The target is a ubiquitin-like domain-containing protein from Coriobacteriaceae.

Target sequence: MAKVMFDVLLPSTGRHYDFWVPEDMPMQQVSQLVAEAMQVAEPDYYEAAPDAALMYVPTGEIQEPSATAAEIGFTDGDAFVLV

Starting nanobody (both chains are numbered sequentially): QVQLQESGGGLVQAGGSLRLSCAASGNDKSLPNGGWYRQAPGKEREFVAAILDLDVEVYADSVKGRFTISRDNAKNTVYLQMNSLKPEDTAVYYCASGVYKYWGQGTQVTVSS

The two are predicted to dock like this:
């Protein structure tokens, strides 16, 4: 399964994390898995919420829920903030 | 009740590689989702890497491109392949599972120049 790497900033720690996620996964599902992974990684600083989202840094936008990284054209190293 | 056993630590020269293993026994729900943390003397424990559902992988930026996490569900084991090791990677490495509930005893990794 082809994966793409996102650079995700967690505001509560001020740190960046590299996430390898399937490029054909809907962005809503990606956001939920990233939130769950972040709660596992930083349980003292982050609690996953059902409405967690990845904001794409260059545009400040959250992607359509059903769109995939492959469809949008995201590539390795694209920057996001977990909101 | 889950028991985690880390192995694979040791002394290695800078630029070298080590492969850590974390084997679980008991309740096996924890290990498909497992992670690694590390703690150097005088520092807080920090996240290194985790592997989750659908093989989503997450890494701290400090190990980007050098470490790879994987798992073997048949063996209830999570692996951390550490390449291009630096002296800054020297720490006790801990395996964790079950959303931070279960921890191993730790394995020492020492990287000399």
């Amino acid at each position: 399964m082809a994966k793409v790497m996102f650079d995700v900033l967690l505001p509560s720690t001020g740190r960046h994390y590299d996430f390898w996620v399937p490029e054909d996964m809907p962005m809503q599902q990606v956001s939920q898995l990233v939130a769950e992974a972040m709660q596992v990684a930083e349980p003292d600083y982050y609690e996953a919420a059902p409405d967690a989202a990845l904001m794409y840094v260059p545009t400040g936008e959250i992607q359509e829920p059903s769109a995939t990284a492959a469809e949008i054209g995201f590539t390795d190293g694209d920057a996001f903030v977990l909101v | 009740q889950v028991q985690l056993q880390e192995s694979g630590g040791g002394l290695v020269q800078a630029g070298g590689s080590l492969r850590l293993s974390c084997a679980a026994s008991g309740n096996d729900k924890s290990l498909p989702n497992g992670g690694w943390y590390r703690q150097a003397p005088g520092k807080e424990r920090e996240f290194v890497a985790a592997i989750l559902d659908l093989d989503v992988e997450v890494y701290a930026d400090s190990v980007k491109g050098r470490f790879t996490i994987s798992r073997d569900n048949a063996k209830n084991t999570v692996y951390l392949q550490m390449n291009s090791l630096k002296p800054e990677d020297t720490a006790v490495y801990y395996c964790a599972s079950g959303v931070y509930k279960y921890w191993g005893q730790g394995t020492q990794v020492t990287v000399s120049s």

All structures and binding effects described here are computed, and none has been measured.

## Design 1: E57K

The short version for E57K: likely worse binding. Binder Glu57, in CDR2, forms a salt bridge with target Lys3 and a backbone hydrogen bond with target Trp20. Lysine keeps the backbone bond but replaces an attractive charge with a potentially repulsive one, which may explain the decline. Binder Asp55 also loses its backbone bond to Lys3. The starting sequence remains the template.

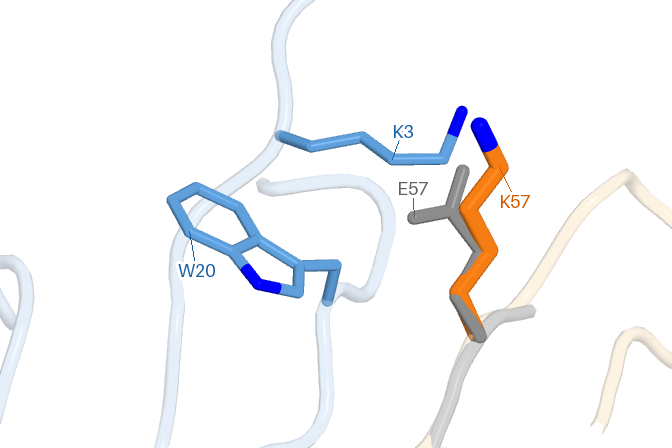
E57K beside target Lys3 and Trp20, with the old side chain in gray, the new one in orange and target residues in blue. Throughout, dashed lines are the polar contacts of just the one model drawn; the discussion ignores those that don't recur across predictions.

## Design 2: L54Y

L54Y is expected to improve binding greatly. Binder Leu54, in CDR2, only grazes target Met25, Gln29 and Leu33. Tyrosine rests against Met25 and Leu33 and hydrogen bonds to Gln29, while binder Tyr59 gains contact with target Asp18. The longer aromatic side chain appears to reach a hydrophobic surface that leucine leaves mostly uncovered. This design becomes the template.

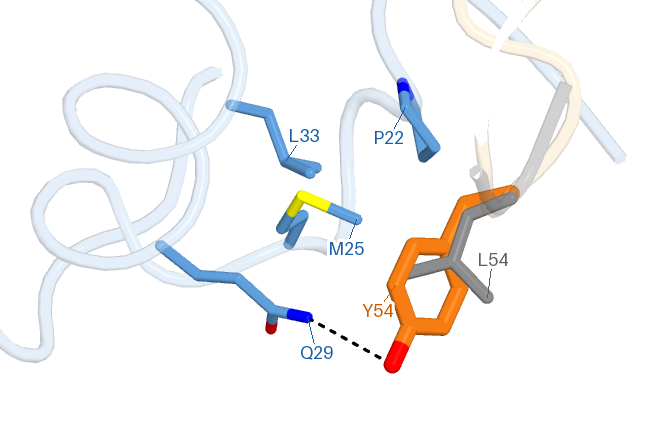
L54Y with target Pro22, Met25, Gln29 and Leu33.

## Design 3: V56L/E57L/Y100N

If V56L/E57L/Y100N is introduced, binding to the target is likely to be better. In CDR2, Val56 contacts only target Val21, whereas leucine also reaches Phe19 and Leu33. Leu57 gives up the salt bridge to target Lys3 but retains both the backbone bond and the packing with Trp20. In CDR3, Tyr100 lies against target Pro43, and asparagine instead hydrogen bonds to the backbone of target Val40.

Fuller hydrophobic packing and the new bond may outweigh the lost charge pair, although the contributions cannot be separated. All three substitutions enter the template.

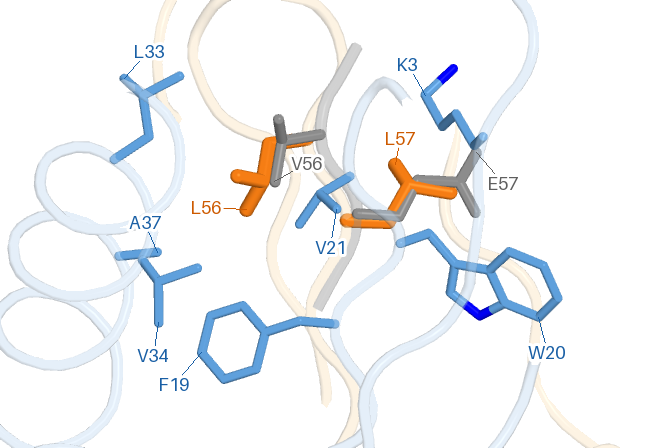
V56L/E57L with target Lys3, Phe19, Trp20, Val21, Leu33, Val34 and Ala37.

## Design 4: L56N

With L56N, affinity for the target will probably decrease sharply. Asparagine contacts target Phe19 and Trp20 and bonds to the Trp20 backbone, but loses leucine's contacts with Val21 and Leu33. The binder shifts, and its Leu57 no longer pairs with Trp20. Binder Phe47 also leaves target Tyr17, and binder Glu44 approaches the like charge of target Asp44. A polar amide seems poorly suited to this hydrophobic site, even when it finds a hydrogen bond. The template keeps Leu56.

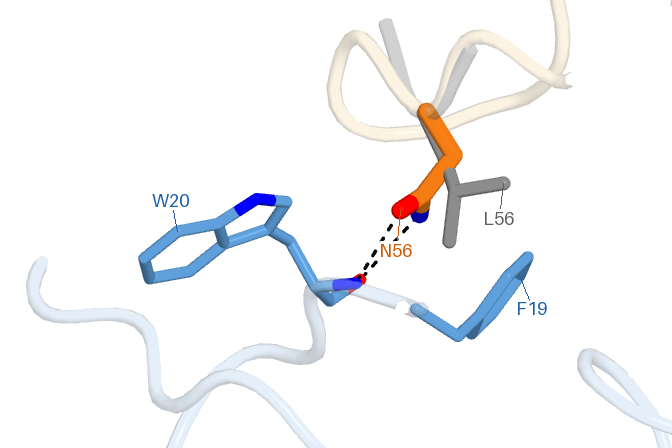
L56N with target Phe19 and Trp20, the old binder superimposed on the new pose.

## Design 5: G98N/V99F

G98N/V99F is predicted to be favorable for binding. Both positions lie in CDR3. Neither glycine nor asparagine at 98 makes a stable target contact, but Phe99 settles against target Val40, which valine only brushes. Binder Leu52 meanwhile loses its contact with Val40. The ring's larger nonpolar surface is a plausible source of the gain, though an effect of Asn98 on loop shape cannot be excluded. Both substitutions are carried forward.

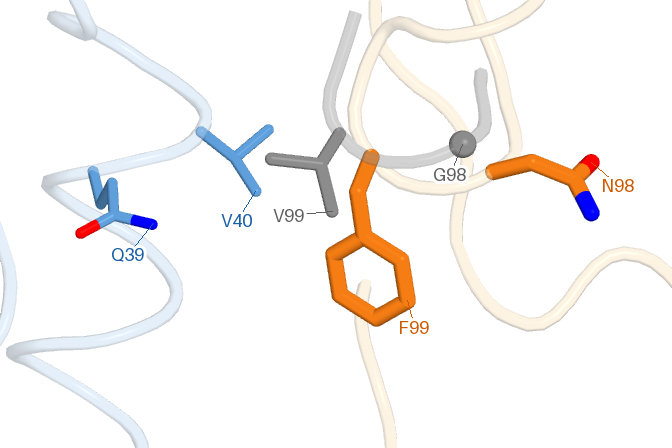
G98N/V99F with target Gln39 and Val40.

## Design 6: Y54W/L56F/L57K

The model indicates that Y54W/L56F/L57K greatly weakens the interface with the target. Trp54 retains tyrosine's contact with target Met25 but not with Leu33. Lys57 keeps the backbone bond to target Trp20 and loses the packing against it. Phe56 extends beyond leucine's partners to target Pro22, Val34 and Ala37. Its broader reach may reflect crowding, or may simply fail to offset the two losses. The template is unchanged.

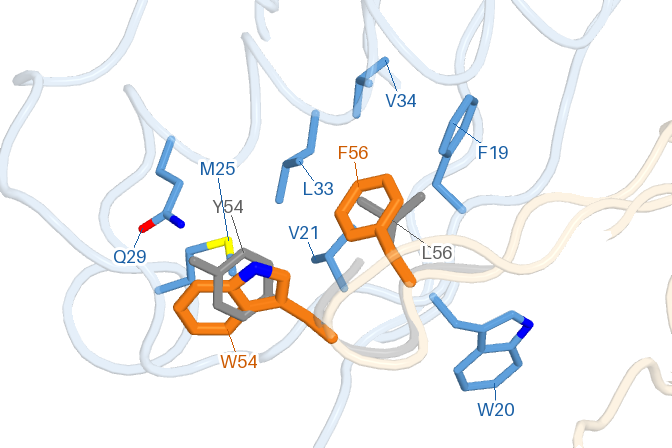
Y54W/L56F with target Phe19, Trp20, Val21, Met25, Gln29, Leu33 and Val34.

## Design 7: L31I/D53Q

The short version for L31I/D53Q: likely no change in binding. Position 31, in CDR1, has no persistent target contact with either side chain. Asp53, in CDR2, also has none in the template, and glutamine only skims target Leu33. Both positions appear peripheral, and neither substitution is kept.

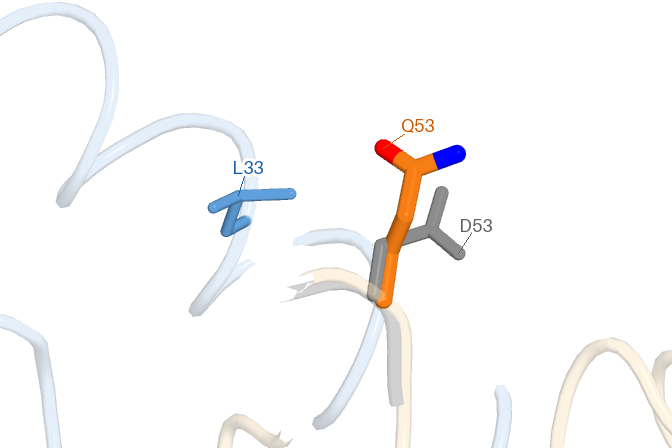
D53Q near target Leu33.

## Design 8: K29S/D53Q/V58A

K29S/D53Q/V58A is expected to leave binding about as it is. Binder positions 29, in CDR1, and 53 make no lasting target contact before or after. Val58, in CDR2, rests on target Tyr17 and Phe19, while the smaller alanine reaches only Phe19. The lost contact seems to matter little, perhaps because binder Phe47 also covers Tyr17. The template is retained.

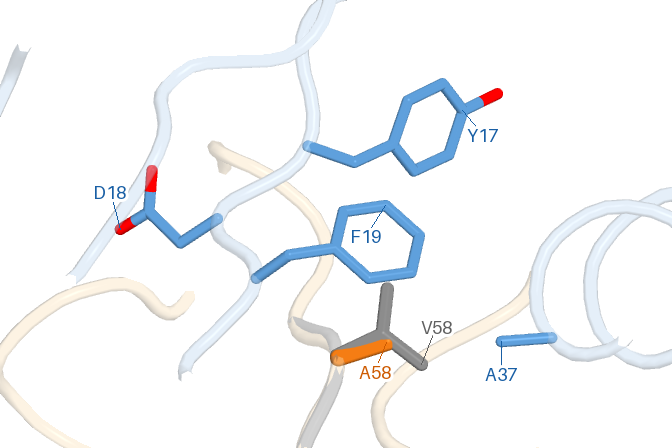
V58A with target Tyr17, Asp18, Phe19 and Ala37.

## Design 9: Y54Q/D55T

If Y54Q/D55T is made, binding is likely to be much poorer. Gln54 holds no stable contact, so tyrosine's packing on target Met25 and Leu33 disappears. Thr55, like the aspartate it replaces, only grazes target Lys3 and Trp20, and adds a marginal contact with Pro22. Loss of the ring at 54 is the more probable cause, although the pair does not isolate it. Both substitutions are discarded.

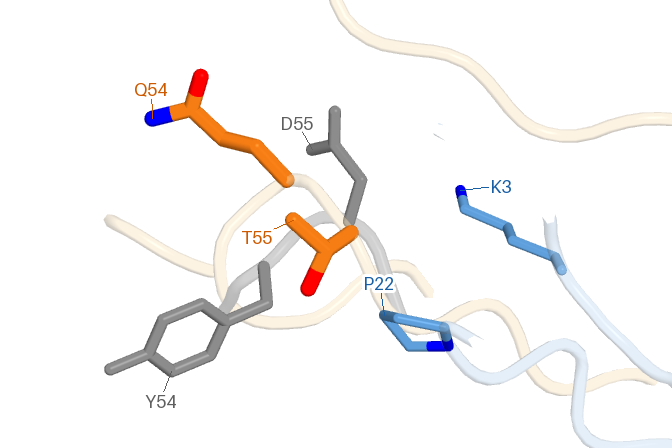
Y54Q/D55T with target Lys3 and Pro22, the old binder superimposed on the new pose.

## Design 10: Y54E/L56F/Y59A

With Y54E/L56F/Y59A, affinity will probably fall steeply. Glu54 leaves target Met25 and Leu33 and makes only slight contact with Lys3. Phe56 keeps leucine's partners and adds target Val34. Ala59, in CDR2, preserves the backbone bond to target Asp18 and contact with Trp20, but lacks tyrosine's packing on Asp18. Removing two aromatic side chains plausibly costs more than is recovered through Phe56 or a restored backbone bond from binder Asp55 to Lys3. The template stands.

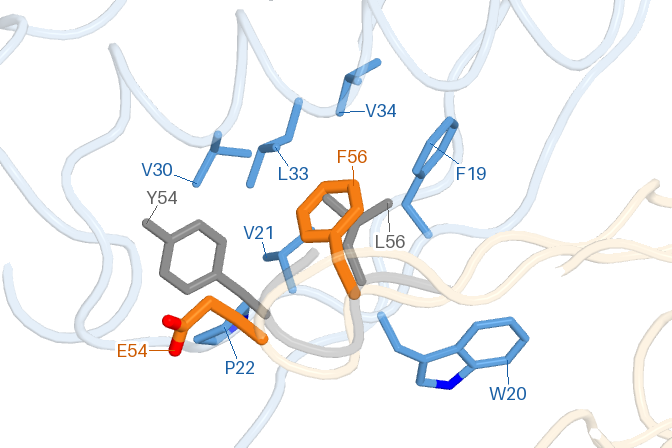
Y54E/L56F with target Phe19, Trp20, Val21, Pro22, Val30, Leu33 and Val34.

## Design 11: Y54I

Y54I is predicted to be strongly unfavorable for binding. Where tyrosine sits firmly on target Met25 and Leu33, isoleucine makes only glancing contacts with these residues, Lys3 and Pro22. Binder Leu56 also loses target Val21, and binder Val58 loses target Tyr17. Together with the original leucine, this single substitution suggests that hydrophobicity alone is insufficient at 54, and that tyrosine's length and flat shape matter. Tyr54 stays in the template.

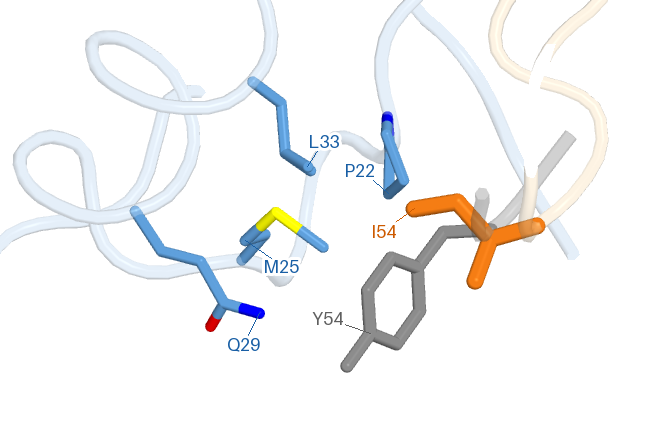
Y54I with target Pro22, Met25, Gln29 and Leu33.

## Design 12: L52I/L56I/N100S

According to the model, L52I/L56I/N100S weakens the interface. Ile52, in CDR2, keeps target Ala37 but exchanges Glu36 for Leu33. Ile56 keeps target Val21 and Leu33 but exchanges Phe19 for Pro22. The shorter Ser100 loses asparagine's hydrogen bond to the backbone of target Val40. Either the altered side-chain branching or the missing bond could account for the decline, and the substitutions are not adopted.

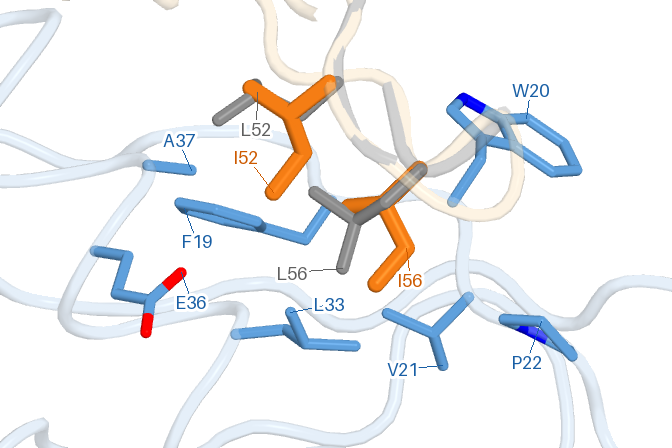
L52I/L56I with target Phe19, Trp20, Val21, Pro22, Leu33, Glu36 and Ala37.

## Design 13: K29S

The short version for K29S: binding is likely unchanged. Neither lysine nor serine at this CDR1 position engages the target consistently, so removing the charge presumably has little effect on the interface. The template keeps Lys29.

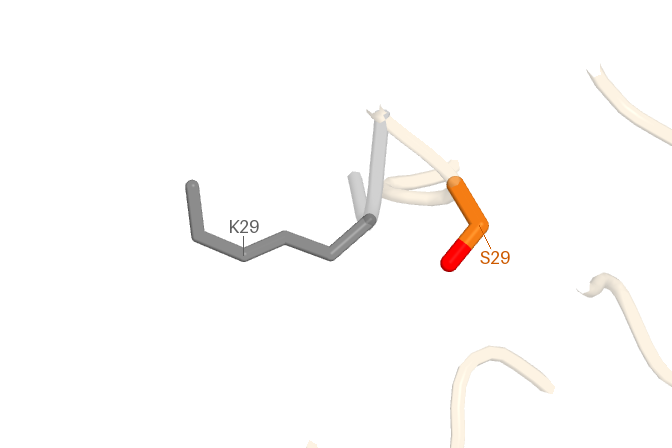
K29S, with no target residue close enough to be shown.

## Design 14: K29S/L31I

K29S/L31I is expected to leave binding essentially as it is. Both CDR1 positions lack stable target contacts before and after substitution, consistent with a minor role for this part of the loop. The template is unchanged.

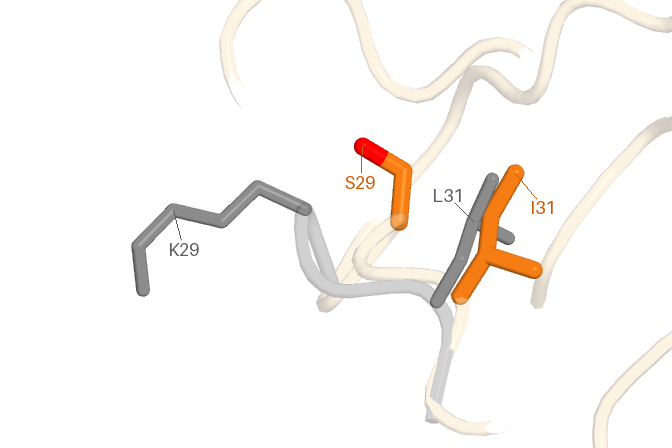
K29S/L31I, with no target residue near enough to appear.

## Design 15: D53Q/V58A

If D53Q/V58A is made, binding is likely to be comparable. Position 53 has no steady partner with either side chain, and Ala58 again keeps target Phe19 while losing Tyr17. As in design 8, the extra bulk of valine appears dispensable. Neither substitution is carried forward.

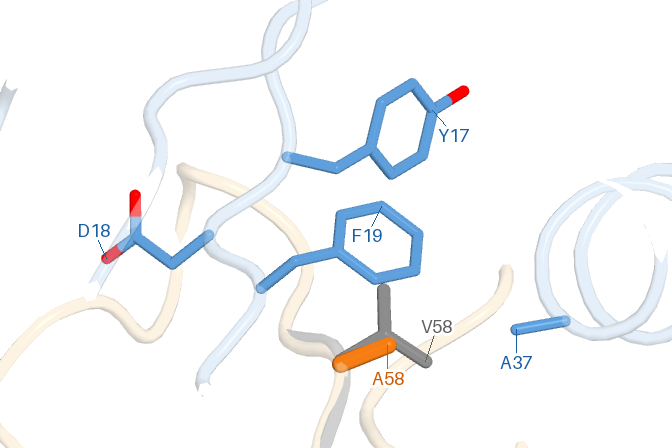
V58A with target Tyr17, Asp18, Phe19 and Ala37.

## Design 16: D55Y/L56F/L57Y

With D55Y/L56F/L57Y, affinity will probably decrease substantially. Tyr55 lies against target Met1, Pro22 and Met25, where aspartate only grazed Lys3 and Trp20. Phe56 adds target Pro22, Met25, Val30 and Val34 to leucine's partners, and Tyr57 adds Lys3 while keeping its interactions with Trp20. However, binder Tyr54 loses both Met25 and Leu33. The three new rings may crowd it off its site, a loss that their own contacts apparently cannot repay. The template is retained.

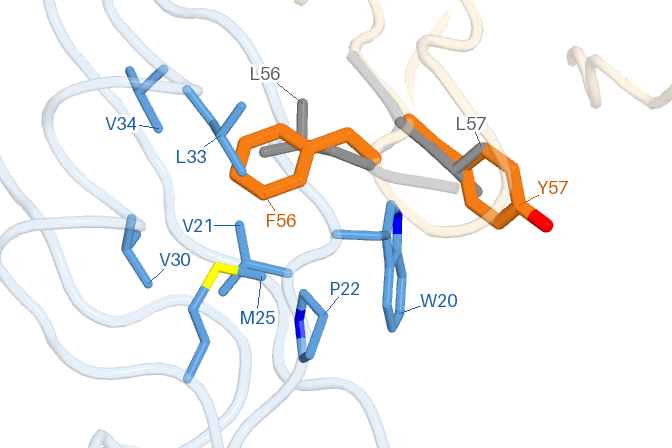
L56F/L57Y with target Trp20, Val21, Pro22, Met25, Val30, Leu33 and Val34.

## Final design and target preferences

Design 5 is the best overall. It carries L54Y/V56L/E57L/G98N/V99F/Y100N and is predicted to bind far better than the starting nanobody, with a confidently modelled interface.

Final sequence: QVQLQESGGGLVQAGGSLRLSCAASGNDKSLPNGGWYRQAPGKEREFVAAILDYDLLVYADSVKGRFTISRDNAKNTVYLQMNSLKPEDTAVYYCASNFNKYWGQGTQVTVSS

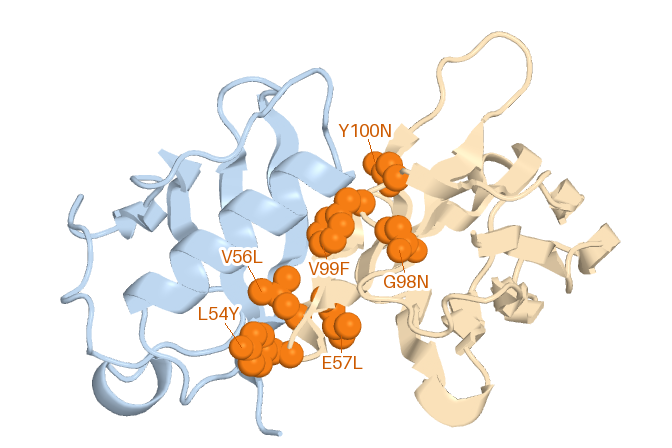
The final complex, with the target in pale blue, the binder in pale orange and side chains that differ from the start as orange spheres.

The predictions favor a CDR2 that pairs with a target strand and covers the adjoining hydrophobic surface. Binder Leu57 and Tyr59, with framework Asp61, form backbone bonds to target Trp20, Asp18 and His16, respectively. Tyrosine is preferred at binder position 54, against target Met25 and Leu33, although the hydrogen bond to Gln29 seen in design 2 does not persist. Leucine is preferred at 56, among target Phe19, Val21 and Leu33, and an uncharged leucine serves at 57 without a salt bridge.

Along the target helix, the favored design places binder Leu52 on Glu36 and Ala37, and framework Phe47 between Ala41 and strand residue Tyr17. Target Val40 receives an aromatic contact from binder Phe99 and hydrogen bonds to its backbone from Tyr37 and Asn100. Binder positions 29, 31, 53 and 58 tolerate the substitutions tested, without predicted benefit.

The predictions disfavor replacing or displacing Tyr54, a polar side chain at 56, and lysine at 57 near target Lys3. Every design containing Phe56 also fares much worse in the model, though always alongside other substitutions, so added bulk in CDR2 warrants caution even when it creates more contacts.